# An antibody Fv against a Rid family hydrolase

The surface this antibody Fv covers is made of two loops carrying acidic side chains and the glutamine-rich face of a helix. It belongs to a Rid family detoxifying hydrolase from Halomicroarcula, and the sequence shown may be one domain of that protein.

Target sequence: MEHIQTDAAPSFDGLPIGQATKHGDSIYLAQSPRDPETEELVSRDPAEQAEQVFQNIQAILSAADSNCEDIVKATVYLTDLDDADAVNQVYREYVGEPFPARCAVQVDDLAGDMKVEIDIVAAA

Starting design: VH: EVKLQQSGAELVMPGASVKMSCKASGYDFKLYYMHWVKQRPGQGLEWIGAIRASNGRISYNQKFKGKATLTVDESSSTAYMQLSSLTSEDSAVYYCARFAKKSLYWGQGTTLTVSS VL: DIVMTQSQKFMSTSVGDRVSVTCKASQNIGDKVAWYQQKPGQSPKALIYSASKRASGVPDRFTGSGSGTDFTLTISNVQSEDLAKYFCQQRKQYPFTFGGGTKLEIK

The two are predicted to dock like this:
């Protein structure tokens, strides 16, 4: 199992969180809407949060010699399903057709004021 | 290895504009912010702003809005800063920098002299 | 904006000494501080990130400490090549801001 690390995405030192792991033919990661340099929430707007989530995903997949076209499964966590359309508009800009397997679910809360977090499985 | 190569010194008249460049190599240019920092002689450092090529996201220090314009050319891995309506207060060394959490690289600086 | 204050603009020391450069933030910034060394005629070089972590290639005589609002760069066993200006920078939020710098002179 290989641990993927890049300075182009948040690396929350002091928390038990890795950026991604690569095992077999798959890459596993989950990303939050935090700025890679300040590690703070980028905005309270769900579309702006989704944009940052995908920028972080893109950076991490690039460090693993992969990209968003290689995503095979995505799980979108939202604190409010009413934000799904805004998040989907951003999602379409990063995840090309044919789209991977996906679900979107509403959760009671995400850390801080996060409105979206996305869990990804990508092909290596 | 990461290298930031800045354009040469500029001598310009008040009221003019100047555009300076910062060519990056040794890393995936589009995935990082390129930062710009001003240093006047004998004074501290001022952050001007940053730009990220992958999504065109720009953050300006409010003090430099209208003074500085940041752009990138991804195909040449080059960041640009244009300074407009130059005055003697704009005479300084300007650095580009690739800041990340653990890795902090600076260009060699571009000296701008605004003289009447 | 977060103001970073380096109250001492100049410090004099001798080779082999231990010196401390201080930096105070106008609000709590956790550990989001970097320290830079700038030798005459050169661009800044990173020494410390995240308040206490040494940048790659930096000698272990440079140490950073502090959290919250009060931060210290300590240089143990000062060498003649440490003649430089030292700046702190907060990286908690935009705009990033720098301390005014402390010039270290070697007697």
């Amino acid at each position: 199992m290989e641990h993927i690390q890049t300075d182009a995405a948040p690396s929350f030192d002091g928390l038990p969180i890795g950026q991604a792991t690569k095992h077999g033919d798959s890459i596993y990661l989950a990303q939050s809407p935090r700025d890679p340099e300040t590690e703070e929430l980028v905005s309270r707007d769900p579309a702006e949060q989704a944009e940052q989530v995908f920028q972080n995903i893109q950076a991490i997949l690039s460090a693993a010699d992969s990209n968003c076209e290689d995503i095979v499964k995505a799980t979108v966590y939202l604190t409010d399903l009413d934000d799904a359309d805004a998040v989907n508009q951003v999602y379409r800009e990063y995840v090309g057709e044919p789209f991977p397997a996906r679900c979107a679910v509403q959760v009671d809360d995400l850390a801080g004021d996060m409105k979206v977090e996305i869990d990804i499985v990508a092909a290596a | 290895e990461v290298k930031l190569q800045q354009s040469g010194a500029e001598l310009v008249m008040p009221g003019a504009s100047v555009k300076m460049s910062c060519k990056a190599s040794g890393y995936d240019f589009k995935l990082y912010y390129m930062h710009w920092v001003k240093q006047r002689p004998g004074q501290g450092l001022e952050w001007i702003g940053a730009i990220r090529a992958s999504n065109g996201r720009i953050s300006y220090n409010q003090k430099f809005k209208g003074k500085a314009t940041l752009t990138v050319d991804e195909s040449s891995s080059t960041a640009y800063m244009q300074l407009s309506s130059l005055t003697s207060e704009d005479s300084a060394v300007y650095y580009c920098a690739r800041f990340a959490k653990k890795s902090l690289y600076w260009g060699q600086g571009t000296t701008l002299t605004v003289s009447s | 904006d977060i103001v970073m204050t380096q109250s001492q603009k100049f410090m004099s020391t001798s080779v082999g000494d231990r010196v401390s450069v201080t930096c105070k933030a106008s609000q709590n910034i956790g550990d989001k501080v970097a320290w830079y060394q700038q030798k005459p005629g050169q661009s800044p070089k990173a020494l410390i990130y995240s308040a206490s972590k040494r940048a790659s290639g930096v000698p272990d005589r440079f140490t950073g400490s502090g959290s919250g609002t009060d931060f210290t760069l300590t240089i143990s066993n000062v060498q003649s090549e440490d003649l430089a200006k030292y700046f702190c920078q907060q990286r908690k939020q935009y705009p990033f801001t720098f301390g005014g710098g402390t010039k270290l002179e070697i007697k």

All structures and binding outcomes described here come from computation, and none has been measured in a laboratory. Binder residues carry H: for the heavy chain or L: for the light chain, while target residues have no prefix. Numbering runs sequentially along each chain and follows no antibody scheme. Each trial makes a mutation in the template, meaning the best design so far, and is judged against it.

## The heavy chain's binding surface

In CDR-H3, H:F99 only grazes the target's E37. Is H:F99L expected to enhance affinity or reduce it?

It is expected to enhance it, and H:F99L joins the template. The leucine makes the same faint contact with E37, but nearby H:K102 gains a salt bridge with D13. The benefit may therefore be indirect: a smaller side chain that is still hydrophobic could let the loop settle more favorably against the target.

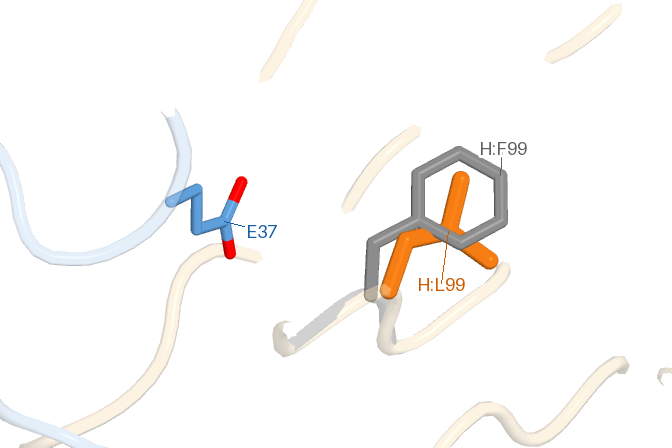
H:F99L beside the target's E37, with the old side chain in gray, the new one in orange and the target in blue. These views use one predicted model apiece and draw its polar contacts as dashes; some don't hold up in repeat predictions, and the text doesn't count them.

H:R52, in CDR-H2, lightly brushes A8, P36, Q52, Q55 and A59. Assume H:R52Q is introduced: is binding predicted to drop?

Yes, it is predicted to drop sharply, and the template keeps arginine. Glutamine retains only marginal contact with Q52 and Q55. Elsewhere, H:N55 stops resting against Q55, and H:K102 loses its salt bridge with D13. Arginine's length and positive charge probably suit this space between the acidic loops and the helix, even though no single contact looks important.

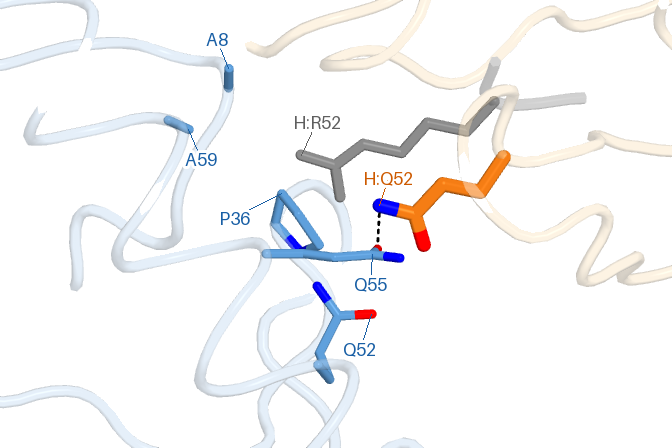
H:R52Q with the target's A8, P36, Q52, Q55 and A59.

H:K102, in CDR-H3, lies against D7, makes a backbone hydrogen bond to it and forms a salt bridge with D13. Does H:K102D make the Fv a weaker binder in the model?

Yes, it is modelled as weaker, so lysine stays. The aspartate still lies against D7, bringing like charges together, and the lysine's bonds are gone. H:Y32 gains a hydrogen bond to D7, but H:S103 loses its backbone bond there, and the packing of H:L31 with Q58 and of H:K101 with E39 is lost. Reversing a positive charge beside the target's aspartates is the likely cause.

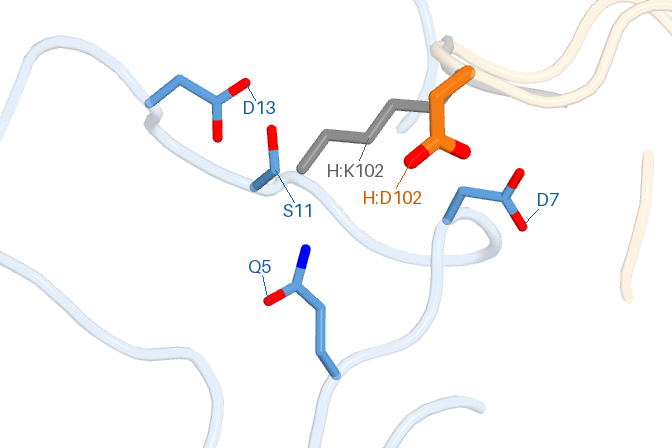
H:K102D with the target's Q5, D7, S11 and D13.

H:Y32, in CDR-H1, rests against D7 and A8. Suppose someone swaps in H:Y32E: is that an upgrade for predicted binding?

No, it is a large predicted downgrade, and the template is unchanged. This variant cannot be placed on the target with confidence, so its contacts are unknown. A plausible reading is that it gives up a broad aromatic packing surface while bringing a negative charge toward D7.

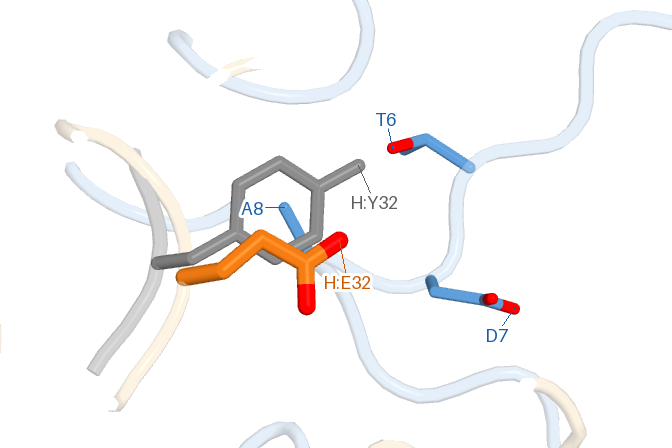
H:Y32E with the target's T6, D7 and A8.

Also in CDR-H1, H:H35 sits against E37 and hydrogen-bonds to it. Is computed binding better after H:H35K, or not?

It is not: binding is computed to be far worse, and histidine stays. Lysine does form a salt bridge with E37, and L:F96 gains contact with that residue. However, H:K101 no longer packs against E39, nor L:Y94 against D35, and L:K32 loses a hydrogen bond to the backbone of T38. The compact histidine ring seems to fit where a long, flexible lysine unsettles the surrounding contacts.

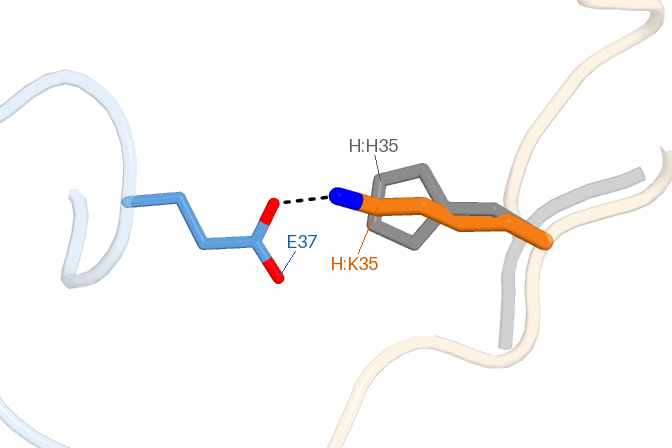
H:H35K with the target's E37.

H:N55, in CDR-H2, leans on Q55 of the target's helix. Is H:N55Y expected to be affinity-enhancing or affinity-reducing?

It is expected to reduce affinity, so asparagine remains. The tyrosine makes a backbone hydrogen bond to Q55 in place of the packing, and the hydrogen bond from H:S54 moves from Q55 to Q58. This suggests that replacing asparagine shifts the loop out of its preferred seat on the helix.

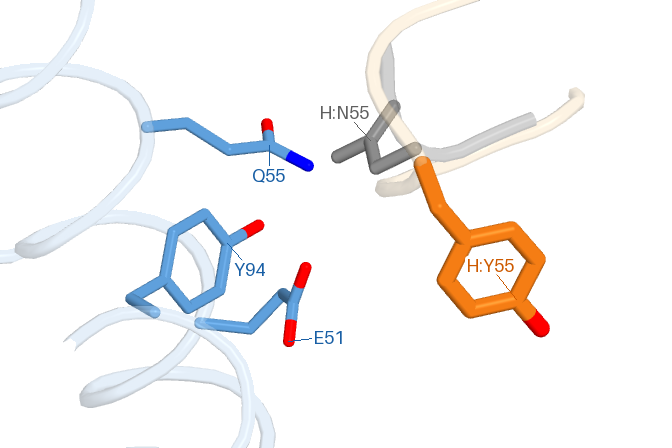
H:N55Y with the target's E51, Q55 and Y94.

## The light-chain loops and CDR-H1

In CDR-L3, L:Y94 hydrogen-bonds to D35 and lies against both D35 and T38. Assume L:Y94R is introduced: is binding predicted to drop?

No, it is predicted to rise, and L:Y94R joins H:F99L in the template. Arginine forms salt bridges with D35 and E37, and elsewhere H:R52 gains a hydrogen bond to Q52. The broad, positively charged tip of arginine can engage neighboring carboxylates together, which probably outweighs the tyrosine's lost contacts.

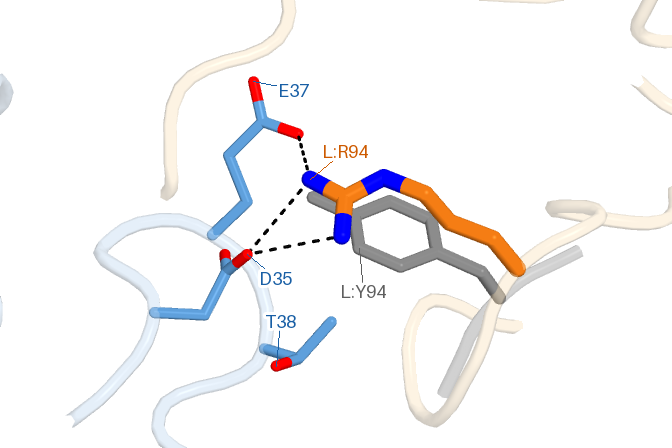
L:Y94R with the target's D35, E37 and T38.

L:K53, in CDR-L2, has no lasting contact with the target. Does L:K53N make the Fv a weaker binder in the model?

No, modelled binding is about the same, and the template keeps lysine. Asparagine makes no steady contact either. A positive charge apparently adds little here, where it has no acidic partner on the target.

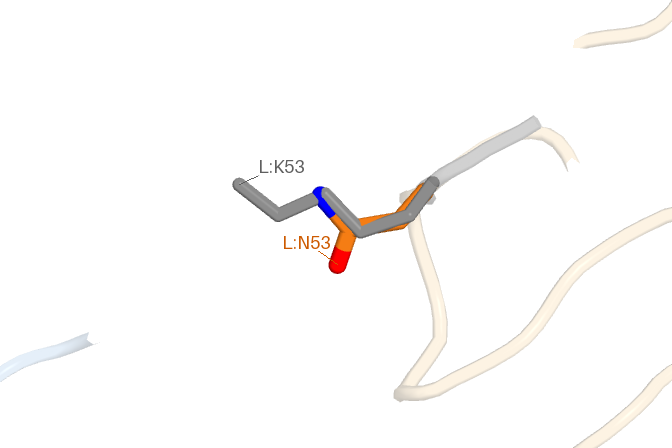
L:K53N, with no target residue close enough to be drawn.

H:D28, in CDR-H1, hydrogen-bonds to S62 on the helix. Suppose someone swaps in H:D28V: is that an upgrade for predicted binding?

No, the prediction is more of a wash, and the mutation is not carried forward. Valine only skims S62, while H:K101 picks up a backbone hydrogen bond to D7. Either the bond to S62 is worth little or the new one makes up for it.

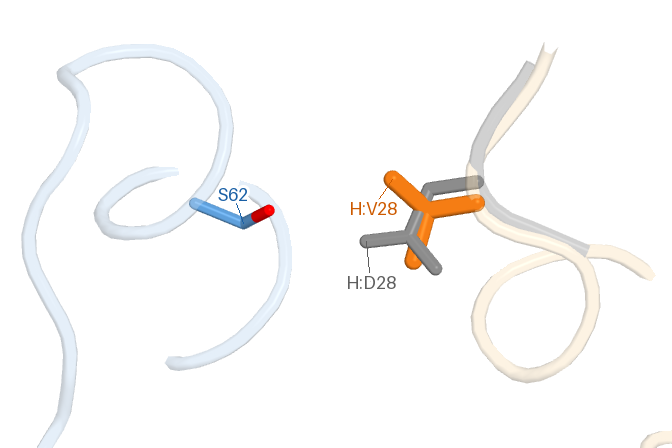
H:D28V with the target's S62.

## Around the target's E37 and E39

H:L99, the leucine now in the template's CDR-H3, has only a glancing contact with E37. Is computed binding better after H:L99N, or not?

It is not: binding is computed to be far worse, and leucine stays. Asparagine touches E37 just as lightly, so the contacts do not explain the result. Because the two side chains are similar in size, polarity is a reasonable suspect. Together with the earlier phenylalanine, this suggests that a medium-sized hydrophobic residue supports the shape of the loop.

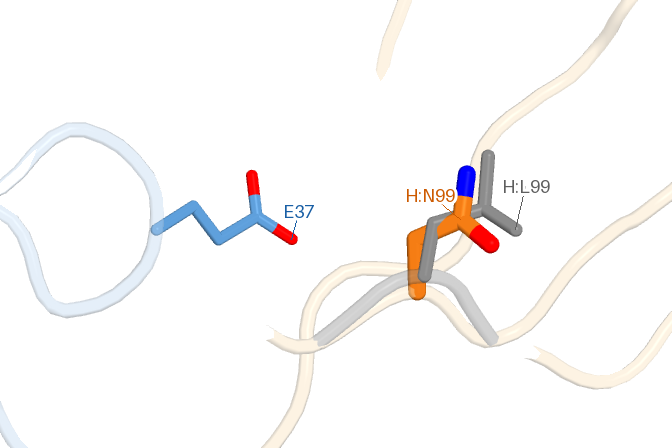
H:L99N with the target's E37.

In CDR-L1, L:K32 forms a salt bridge with E39 and a hydrogen bond to the backbone of T38. Is L:K32E expected to enhance affinity or reduce it?

It is expected to reduce it greatly, so the template keeps lysine. Both interactions disappear, and the glutamate places its negative charge near E39. H:K101 also loses its hydrogen bond to S11 and its salt bridge with D13. Turning attraction into repulsion probably disturbs the hold on both acidic loops.

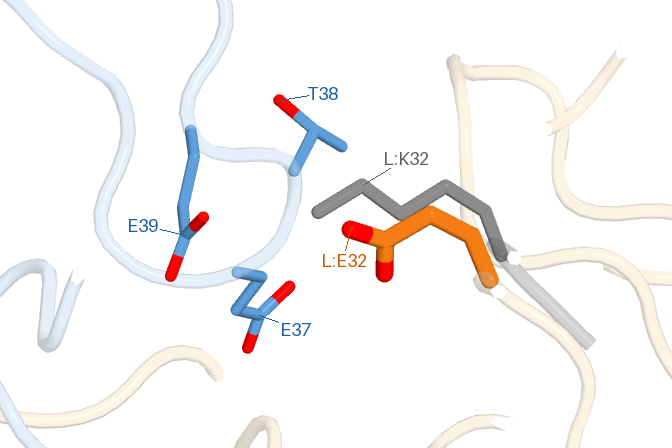
L:K32E with the target's E37, T38 and E39.

## CDR-H2 and the helix

H:S54 makes a hydrogen bond to Q55. Assume H:S54E is introduced: is binding predicted to drop?

Yes, it is predicted to drop steeply, and serine stays. Glutamate bonds to Q58 instead, and H:N55 trades its packing against Q55 for a hydrogen bond. H:L31 loses its packing with Q58, and H:R52 its bond to Q52. The longer side chain may crowd the helix, and its charge may be unwelcome on an already acidic target.

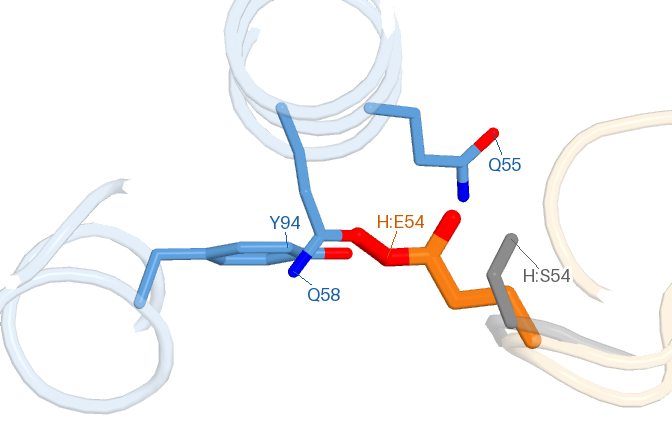
H:S54E with the target's Q55, Q58 and Y94.

Next door, the template's H:N55 still rests against Q55. Does H:N55P make the Fv a weaker binder in the model?

Yes, it is modelled as weaker, and the template is unchanged. Proline lies against E51 as well as Q55, but H:R52 loses its packing with Q55. Proline restricts the backbone, whereas asparagine accommodates unusual turns. Since tyrosine also fares worse here, the loop may depend on a shape that asparagine allows.

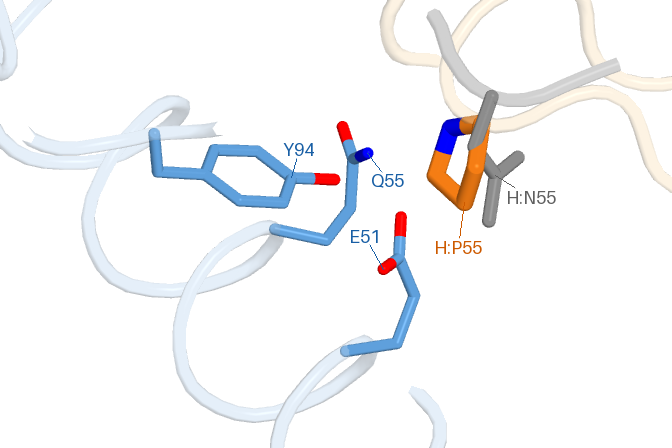
H:N55P with the target's E51, Q55 and Y94.

## CDR-H3 and CDR-L3

H:K102 meets D7 through packing and a backbone hydrogen bond, and D13 through a salt bridge. Suppose someone swaps in H:K102Y: is that an upgrade for predicted binding?

No, it is a predicted downgrade, so lysine remains. Tyrosine keeps the D7 contacts, lies against S11 and D13, and hydrogen-bonds to D13. H:K101 gains a backbone bond to D7 and shifts its S11 bond to that residue's backbone, while H:R52 loses its bond to Q52. Both tyrosine and aspartate give up the salt bridge with D13, which suggests that positive charge matters more here than added contact.

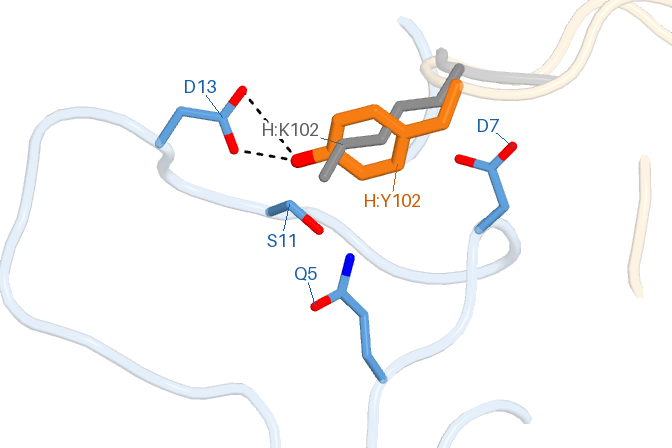
H:K102Y with the target's Q5, D7, S11 and D13.

L:R91, in CDR-L3, only just reaches E37 and T38. Is computed binding better after L:R91K, or not?

It is no better: computed binding is essentially unchanged, and the template keeps arginine. Lysine brushes the same residues. Either basic side chain seems acceptable, though this trial cannot show whether the charge itself is needed.

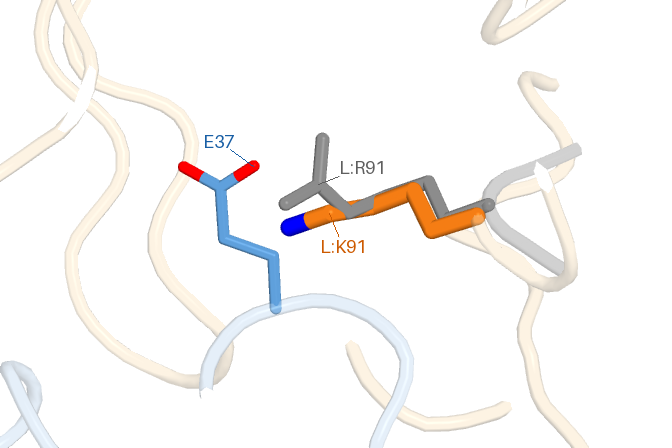
L:R91K with the target's E37.

## The whole interface

The best design overall is H:F99L + L:Y94R. It is predicted to bind far better than the starting design, and its interface is modelled with confidence.

Final design: VH: EVKLQQSGAELVMPGASVKMSCKASGYDFKLYYMHWVKQRPGQGLEWIGAIRASNGRISYNQKFKGKATLTVDESSSTAYMQLSSLTSEDSAVYYCARLAKKSLYWGQGTTLTVSS VL: DIVMTQSQKFMSTSVGDRVSVTCKASQNIGDKVAWYQQKPGQSPKALIYSASKRASGVPDRFTGSGSGTDFTLTISNVQSEDLAKYFCQQRKQRPFTFGGGTKLEIK

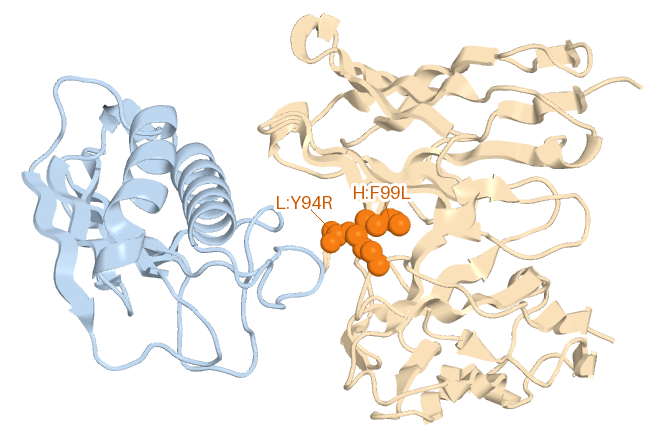
The whole final complex, with the target in pale blue, the binder in pale orange and the side chains of H:F99L + L:Y94R as orange spheres.

What does this target want from a binder?

The predictions favor positive side chains that directly reach its acidic loops. L:R94 pairs with D35 and E37, L:K32 with E39, and H:K102 with D13. H:K101 and L:K92 form further salt bridges, though no trial mutates them.

Elsewhere the predictions favor particular shapes: aromatic H:Y32 against D7 and A8, compact H:H35 at E37, and a medium-sized hydrophobic residue such as H:L99 in CDR-H3. At the helix they favor long, basic H:R52 alongside small, polar H:S54 and H:N55. H:D28, L:K53 and L:R91 each tolerate the one replacement tried.

The predictions argue against acidic residues in place of H:Y32, H:S54, H:K102 or L:K32, against a polar replacement for H:L99, and against bulky or rigid replacements for H:N55. They also caution against judging a mutation by its new contacts alone: H:H35K gains a salt bridge and H:K102Y gains packing, yet both are predicted to weaken binding.